Mutating a minibinder against a DUF1850 domain-containing protein

A tryptophan on a β-strand stood out at this site, among several other aromatic side chains. It belonged to our target, a DUF1850 domain-containing protein from Pseudomonadota, and facing it was a three-helix minibinder of 67 residues. All structures, and the direction of every change in binding, were computed predictions that no measurement confirmed.

The target sequence was: MSGLCLLSGALGAFLPAGSFTLAWLHSIEQVRWEEDWRIVAAGPAYVLQLDAARVHGSAAGMEPPPGARLRDGVWHYTADDLRVDTLDLAHSPYTAGYELCIDGHCRALSEYLTGIGSGPATIRLRGCEGPGD

The binder started as: MTEEEINKFLYKEIKIIYDDLMKEFKEIGGLSDETKFSIIANEARKAYPIYSQKKLKRILEKVVADN

This is the structural model for those sequences.
Amino acid sequence: MSGLCLLSGALGAFLPAGSFTLAWLHSIEQVRWEEDWRIVAAGPAYVLQLDAARVHGSAAGMEPPPGARLRDGVWHYTADDLRVDTLDLAHSPYTAGYELCIDGHCRALSEYLTGIGSGPATIRLRGCEGPGD
Amino acid sequence: MTEEEINKFLYKEIKIIYDDLMKEFKEIGGLSDETKFSIIANEARKAYPIYSQKKLKRILEKVVADN
Repeated sequence: MSGLCLLSGALGAFLPAGSFTLAWLHSIEQVRWEEDWRIVAAGPAYVLQLDAARVHGSAAGMEPPPGARLRDGVWHYTADDLRVDTLDLAHSPYTAGYELCIDGHCRALSEYLTGIGSGPATIRLRGCEGPGD
Repeated sequence: MTEEEINKFLYKEIKIIYDDLMKEFKEIGGLSDETKFSIIANEARKAYPIYSQKKLKRILEKVVADN
């Protein structure tokens, strides 16, 4: 069974999901940003595919990327270079964290990794095979 | 915007993030250079997510080298 692995040092978690949303508060405008990702098989491995993003507010003075559409105060876009092998996300007491949403349920990213603590760490997201039973 | 103009804009913005966080890290102490870089790079991603992590890290490397 494939899904999403969260890894940090010796800690790991498996989420049996084909997609997820990564969300955070933009540090400048304090508005919610969301990215919708899919886990995609690519031969014997997996990649993460960005399908869409939503930006509430003005996007902190950035020009929207080509193809972005503004709808009801929210920018919607698909980005070039939409596939990555991993997402490396900082977990830190010095900066705001991410939320990870699966099937409409959002939790702080660190809540998926029991024992991570509050010290700085990197949480790596990647597609993976779940534990066999 | 041209790619050069984008890179100049991102350099300026990432330097602001770098300067702010390096002030905090100086008071905390005990953080490795790798940990500091990772935290700053991730804040840059959160502020400018339309650009790839690779591009933002490359610009941050230049900011680090210059300062």

Helix 2 supplied much of the starting interface. Its K46 and A47 made backbone hydrogen bonds to the target's W24 and H26, respectively, and its R45 formed a salt bridge with target E35. Each mutant was compared with its parent, the best design up to that point.

The first mutant combined I39Y and N42F in helix 2 and was predicted to bind more weakly. In the parent, I39 rested on target S92, while N42 lay against target L89 and hydrogen-bonded to Y98 and the A90 backbone. The mutant could not be placed reliably. The rings may have crowded this surface, and phenylalanine cannot replace an amide's hydrogen bonds, but neither mutation was tested alone.

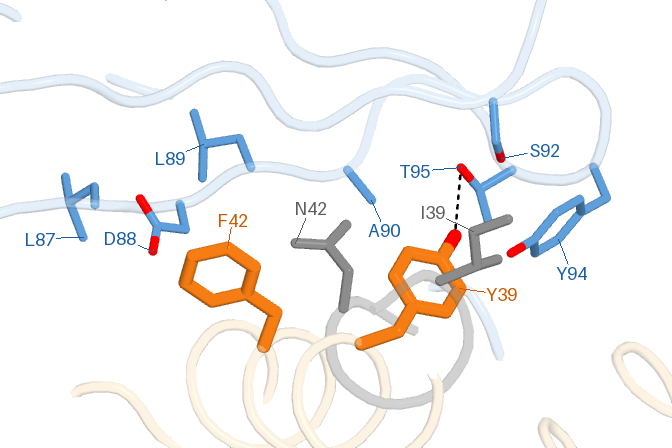
N42F and I39Y are shown near target D88, L89, A90 and S92, with old side chains gray, new ones orange and target residues blue. These views use one predicted model apiece and draw its polar contacts as dashes; some don't hold up in repeat predictions, and the text doesn't count them.

K46Q, also in helix 2, was predicted to be neutral and was not kept. Like lysine, glutamine lay against target W24 and Y98, with hydrogen bonds to W24 and the A96 backbone. Elsewhere, binder E24 gained contact with target Y94, and N42 lost target L89. A long, unbranched side chain apparently sufficed, even without a positive charge.

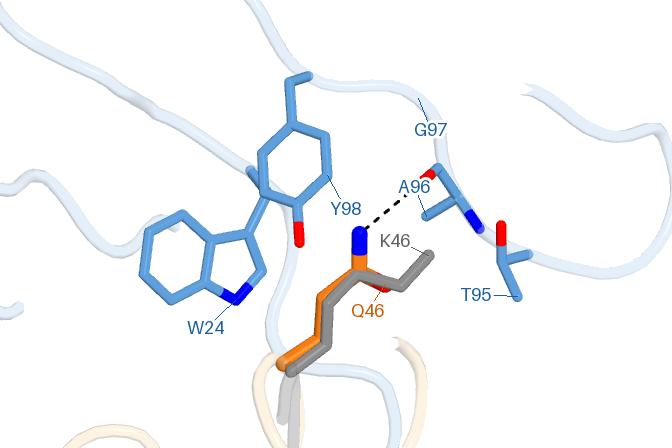
K46Q is shown with target W24, A96 and Y98.

E24W, in the binder's helix 1, left predicted binding about the same. The glutamate had only grazed target Y94, and the tryptophan settled against it. Pairing these aromatic rings brought no evident benefit, so the glutamate stayed.

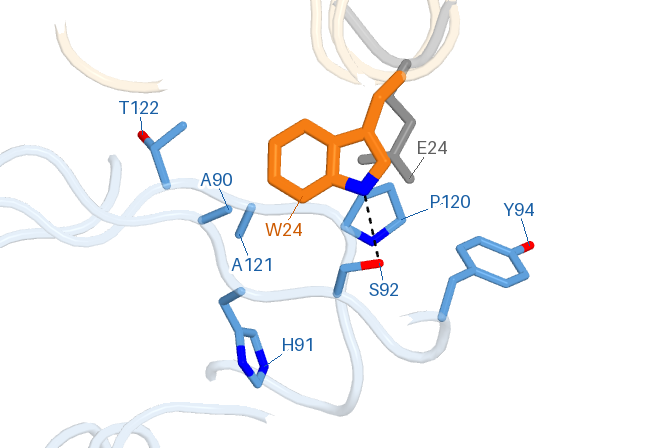
E24W is shown near target S92, Y94 and P120, with the old binder laid onto the new pose.

I50L, in the loop after helix 2, was predicted to be neutral. Leucine kept isoleucine's contacts with target M62, P65 and Y77 and added W33, but hydrogen bonds from binder S38 to target T122 and from binder Q53 to the target's D88 backbone disappeared. These changes may have cancelled out, and the parent remained.

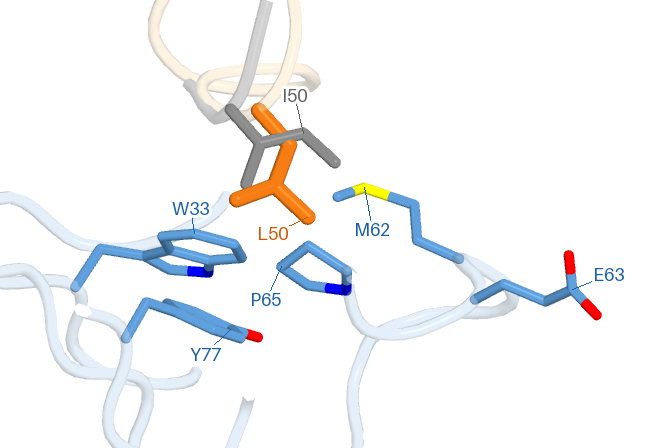
I50L is shown with target W33, M62, P65 and Y77.

Pairing K46F with the loop mutation Y51M gave a predicted loss. K46 had lain against target W24 and Y98, whereas Y51 had no lasting contact. No dependable pose emerged for the mutant. A rigid ring may have fitted poorly where the slender lysine ran, although Y51M could also have disturbed the loop.

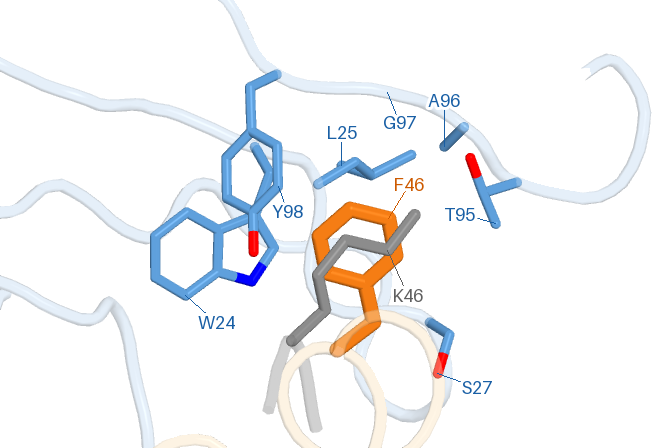
K46F is shown with target W24, A96 and Y98.

The mutant carrying I50Q in the loop and Q53Y in helix 3 was predicted to bind far more tightly, and it became the parent. Q50 kept target M62 but gave up P65 and Y77. Position 53 traded its hydrogen bond to the target's D88 backbone for one from its own backbone to target D80, and the tyrosine packed against target L82, a suitable nonpolar partner for a ring.

The whole binder also shifted. Its I28 and L31 left target Y94, and its T35 left target P120. Binder E24 and I28 now met P120, and E24 hydrogen-bonded to target S92. This new seating may explain the predicted gain, which could not be assigned to either mutation alone.

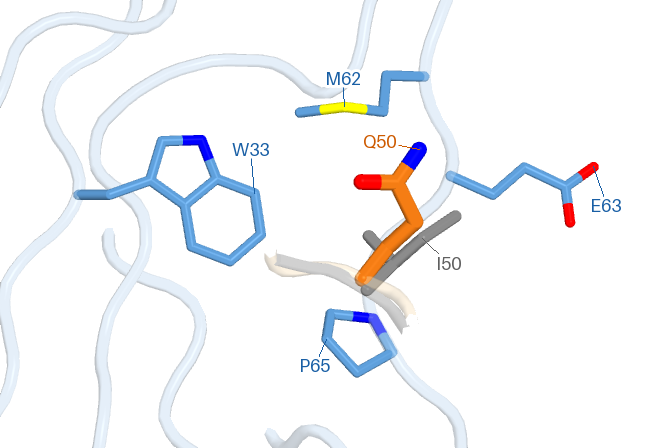
I50Q is shown near target W33, M62 and P65, with the old binder laid onto the new pose.

K46V with Y53H was predicted to be strongly deleterious. The model gave no trustworthy placement, so the explanation is tentative. Short, branched valine probably could not follow lysine along target W24 and Y98 to the A96 backbone, and histidine would offer target L82 a smaller, more polar ring than tyrosine.

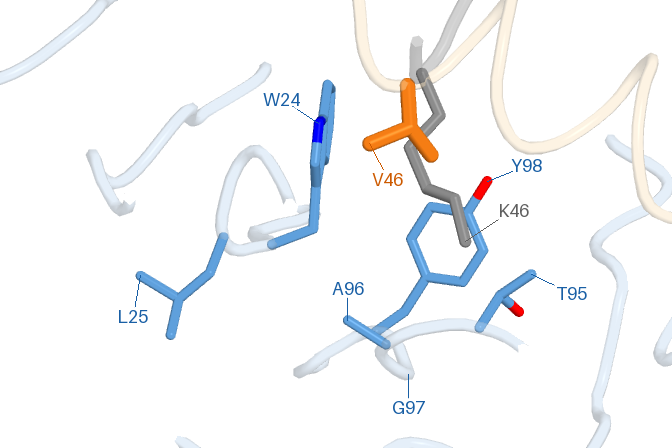
K46V is shown with target W24, A96 and Y98.

E27L, in helix 1, was expected to make a weaker binder. Glutamate and leucine both leaned on target P120, so the contacts did not explain the difference.

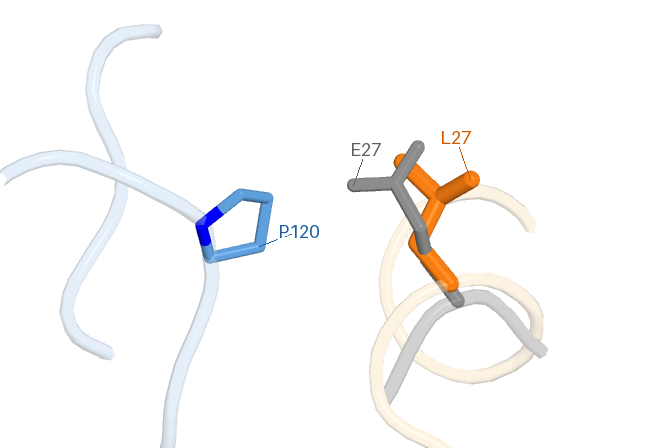
E27L is shown beside target P120.

L21K in helix 1, together with N42T in helix 2, was predicted to destabilize the complex. Lysine pressed against target A90, which leucine had only brushed. Threonine preserved the hydrogen bond that N42 now made to the target's D88 backbone but lost L89, perhaps for lack of reach. Binder Q50 gained target P65, while E24 lost target P120. Either mutation could have been responsible.

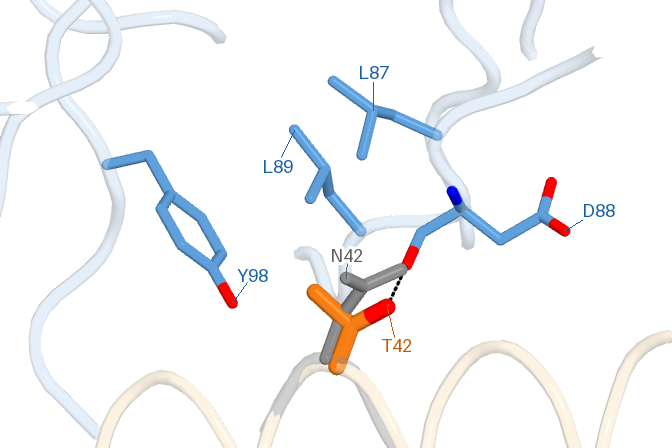
N42T is shown with target L87, D88, L89 and Y98.

E24Q, on its own, produced a large predicted loss. The glutamate had hydrogen-bonded to target S92 and lain against Y94 and P120, whereas glutamine merely skimmed Y94. The binder moved, with I28 leaving target P120 and A121, L31 leaving target T122, and both joining F25 on target Y94.

A carboxylate generally accepts a hydrogen bond more strongly than an amide does, so the bond to S92 may have held helix 1 in place. That would also fit the neutral prediction for E24W, whose parent lacked this bond.

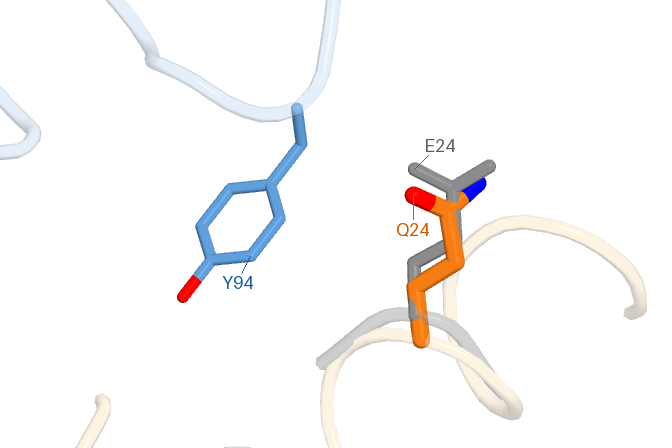
E24Q is shown near target Y94, with the old binder laid onto the new pose.

With E24M and the loop mutation P49V, the design was predicted to bind much more weakly. Methionine retained target Y94 but neither S92 nor P120. Valine kept proline's contacts with target W24 and W33 but lost H26. The pose shifted, taking binder I28 from target P120 to Y94. The resemblance to E24Q suggested a role for the missing hydrogen bond, though losing proline's rigidity may have contributed.

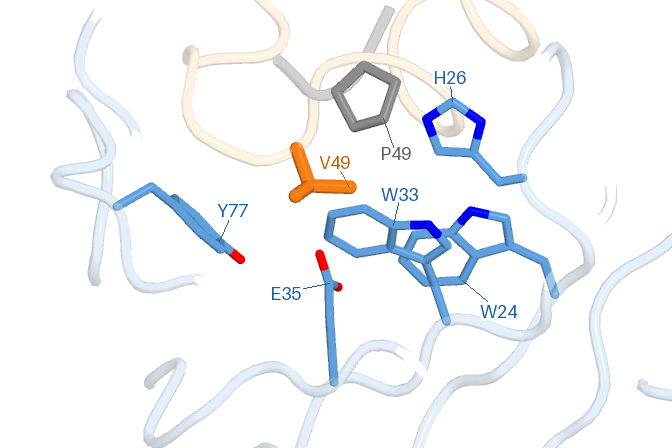
P49V is shown with target W24, H26 and W33.

Combining E24Y and N42V was predicted to be highly deleterious, and the mutant's position on the target was uncertain. In the parent, these residues hydrogen-bonded to target S92 and the D88 backbone, respectively. Tyrosine removed the carboxylate and valine had no polar side chain, so both bonds may have been lost.

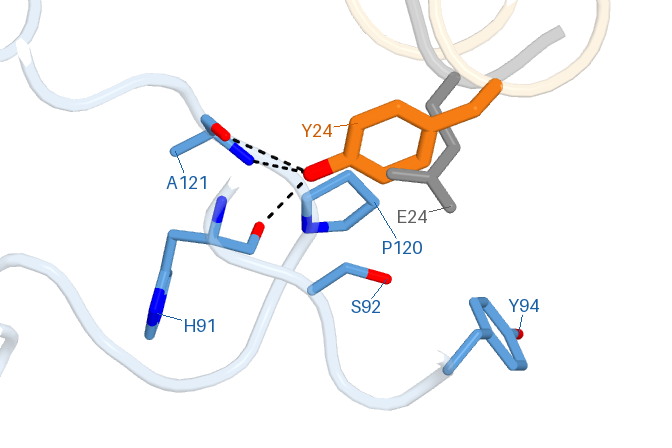
E24Y is shown with target S92, Y94 and P120.

E43H, in helix 2, was predicted to destabilize the complex severely. The glutamate had rested on target A90 and hydrogen-bonded to Y98. Histidine yielded no reliable pose, perhaps because its stiffer, mostly uncharged ring could not reproduce that arrangement.

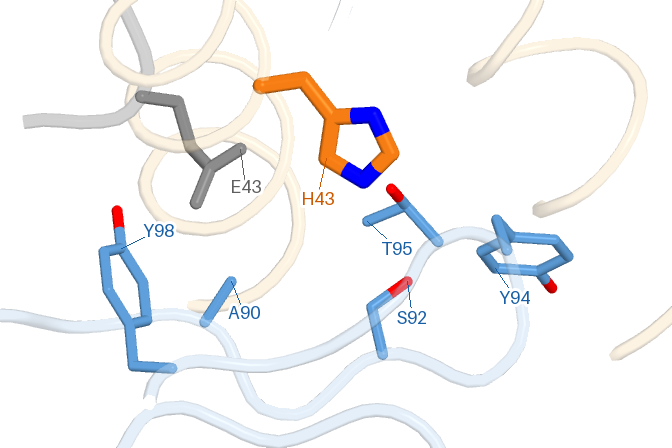
E43H is shown with target A90, T95 and Y98.

The mutant with A47Q at the end of helix 2 and Q50L in the loop was expected to be a far weaker binder. Q47 kept the backbone hydrogen bond to target H26 and added a bond to S27, while L50 reached beyond target M62 to W33, P65 and Y77. However, the binder shifted. Its L21 met target T95 and its F25 and I28 met Y94, while E24 lost target S92 and both E24 and I28 lost P120. The local additions seemingly did not make up for displacing helix 1.

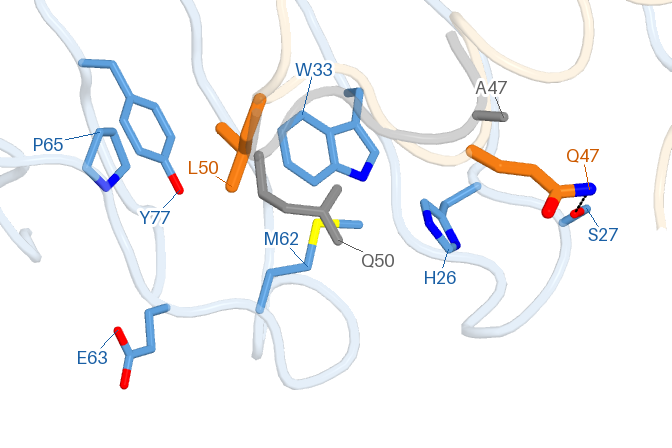
Q50L and A47Q are shown with target H26, S27, W33, M62, P65 and Y77.

A47G brought a predicted loss. The backbone hydrogen bond to target H26 survived, but the pose changed. Binder E24 lost target S92 and P120, I28 moved to target Y94, and I39 and N42 regained their starting contacts with target S92 and the A90 backbone. Glycine may have loosened the end of the helix, which alanine tends to support.

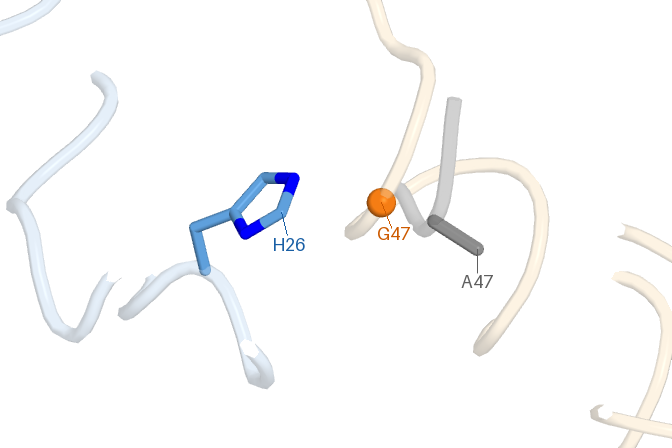
A47G is shown beside target H26.

I39V, in helix 2, was predicted to be beneficial and was carried into a new parent. Both side chains sat against target D88, A90 and T122. Valine, one carbon smaller, may have fitted more comfortably against these strand residues, but the unchanged contacts did not establish a cause.

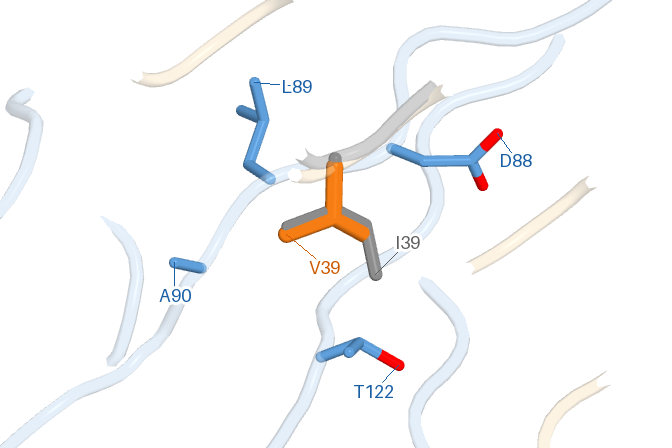
I39V is shown with target D88, L89, A90 and T122.

E24M with R45F, in helix 2, gave a large predicted loss. Methionine again kept target Y94 while losing S92 and P120. Phenylalanine exchanged arginine's salt bridge to target E35 for packing against target W24 and Y98. Binder E27 and I28 left target P120 as F25, I28 and L31 moved onto Y94. The aromatic packing apparently did not compensate for the lost polar contacts, though the cost of R45F alone remained unknown.

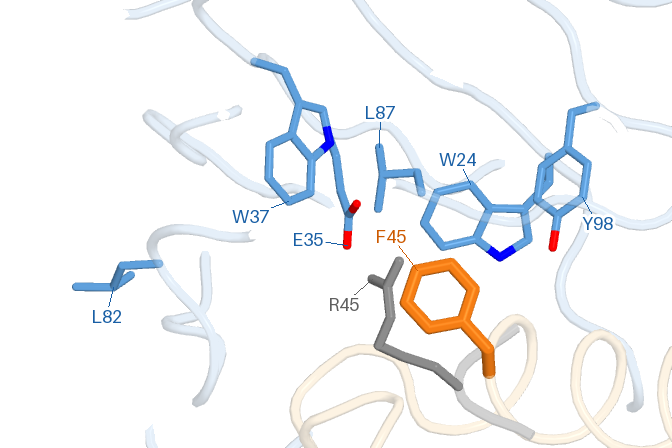
R45F is shown with target W24, E35 and Y98.

K62E, in helix 3, was predicted to be neutral and was not kept. Neither residue made persistent contact with the target, which probably explains why reversing the charge mattered so little.

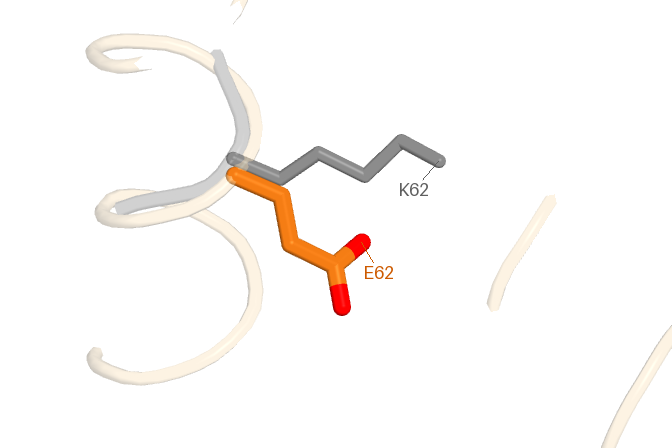
K62E is shown with no target residue close enough to be drawn.

The best design overall therefore carried I39V, I50Q and Q53Y. It was predicted to bind far more tightly than the starting design, with a confidently modelled interface.

Its sequence was: MTEEEINKFLYKEIKIIYDDLMKEFKEIGGLSDETKFSVIANEARKAYPQYSYKKLKRILEKVVADN

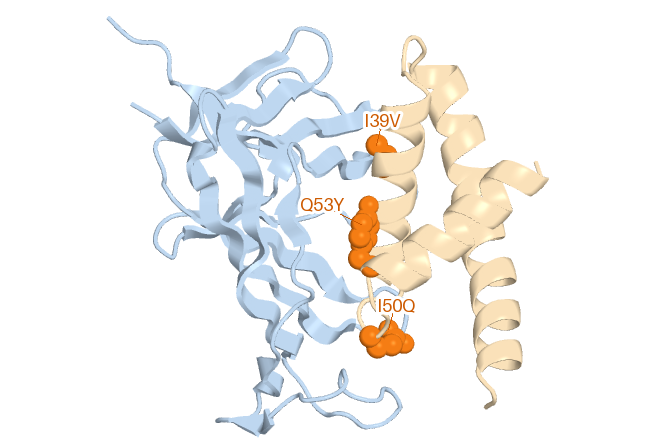
The whole final complex is shown with the target pale blue, the binder pale orange and side chains that differ from the start as orange spheres.

So what did this target want from a binder? In helix 1, the predictions favored glutamate at position 24, hydrogen-bonded to target S92, with E27 and I28 against target P120. In helix 2, they favored a compact valine at 39, asparagine at 42 beside target D88 and L89, and glutamate at 43 on target A90. The best design also retained R45 for its salt bridge to target E35, a long, unbranched side chain at 46 along target W24 and Y98, and alanine at 47 by target H26. Beyond that helix, binder P49 met the target's W24, H26 and W33, and Q50 and Y53 were favored as a pair, with the tyrosine on target L82.

The predictions argued against glutamine at binder position 24, leucine at 27, histidine at 43 and glycine at 47. Aromatic or β-branched residues at 42 and 46 also fared poorly, though they were tried only in double mutants. Above all, the predictions favored keeping helix 1 seated on target S92 and P120, even over mutations that added contacts elsewhere.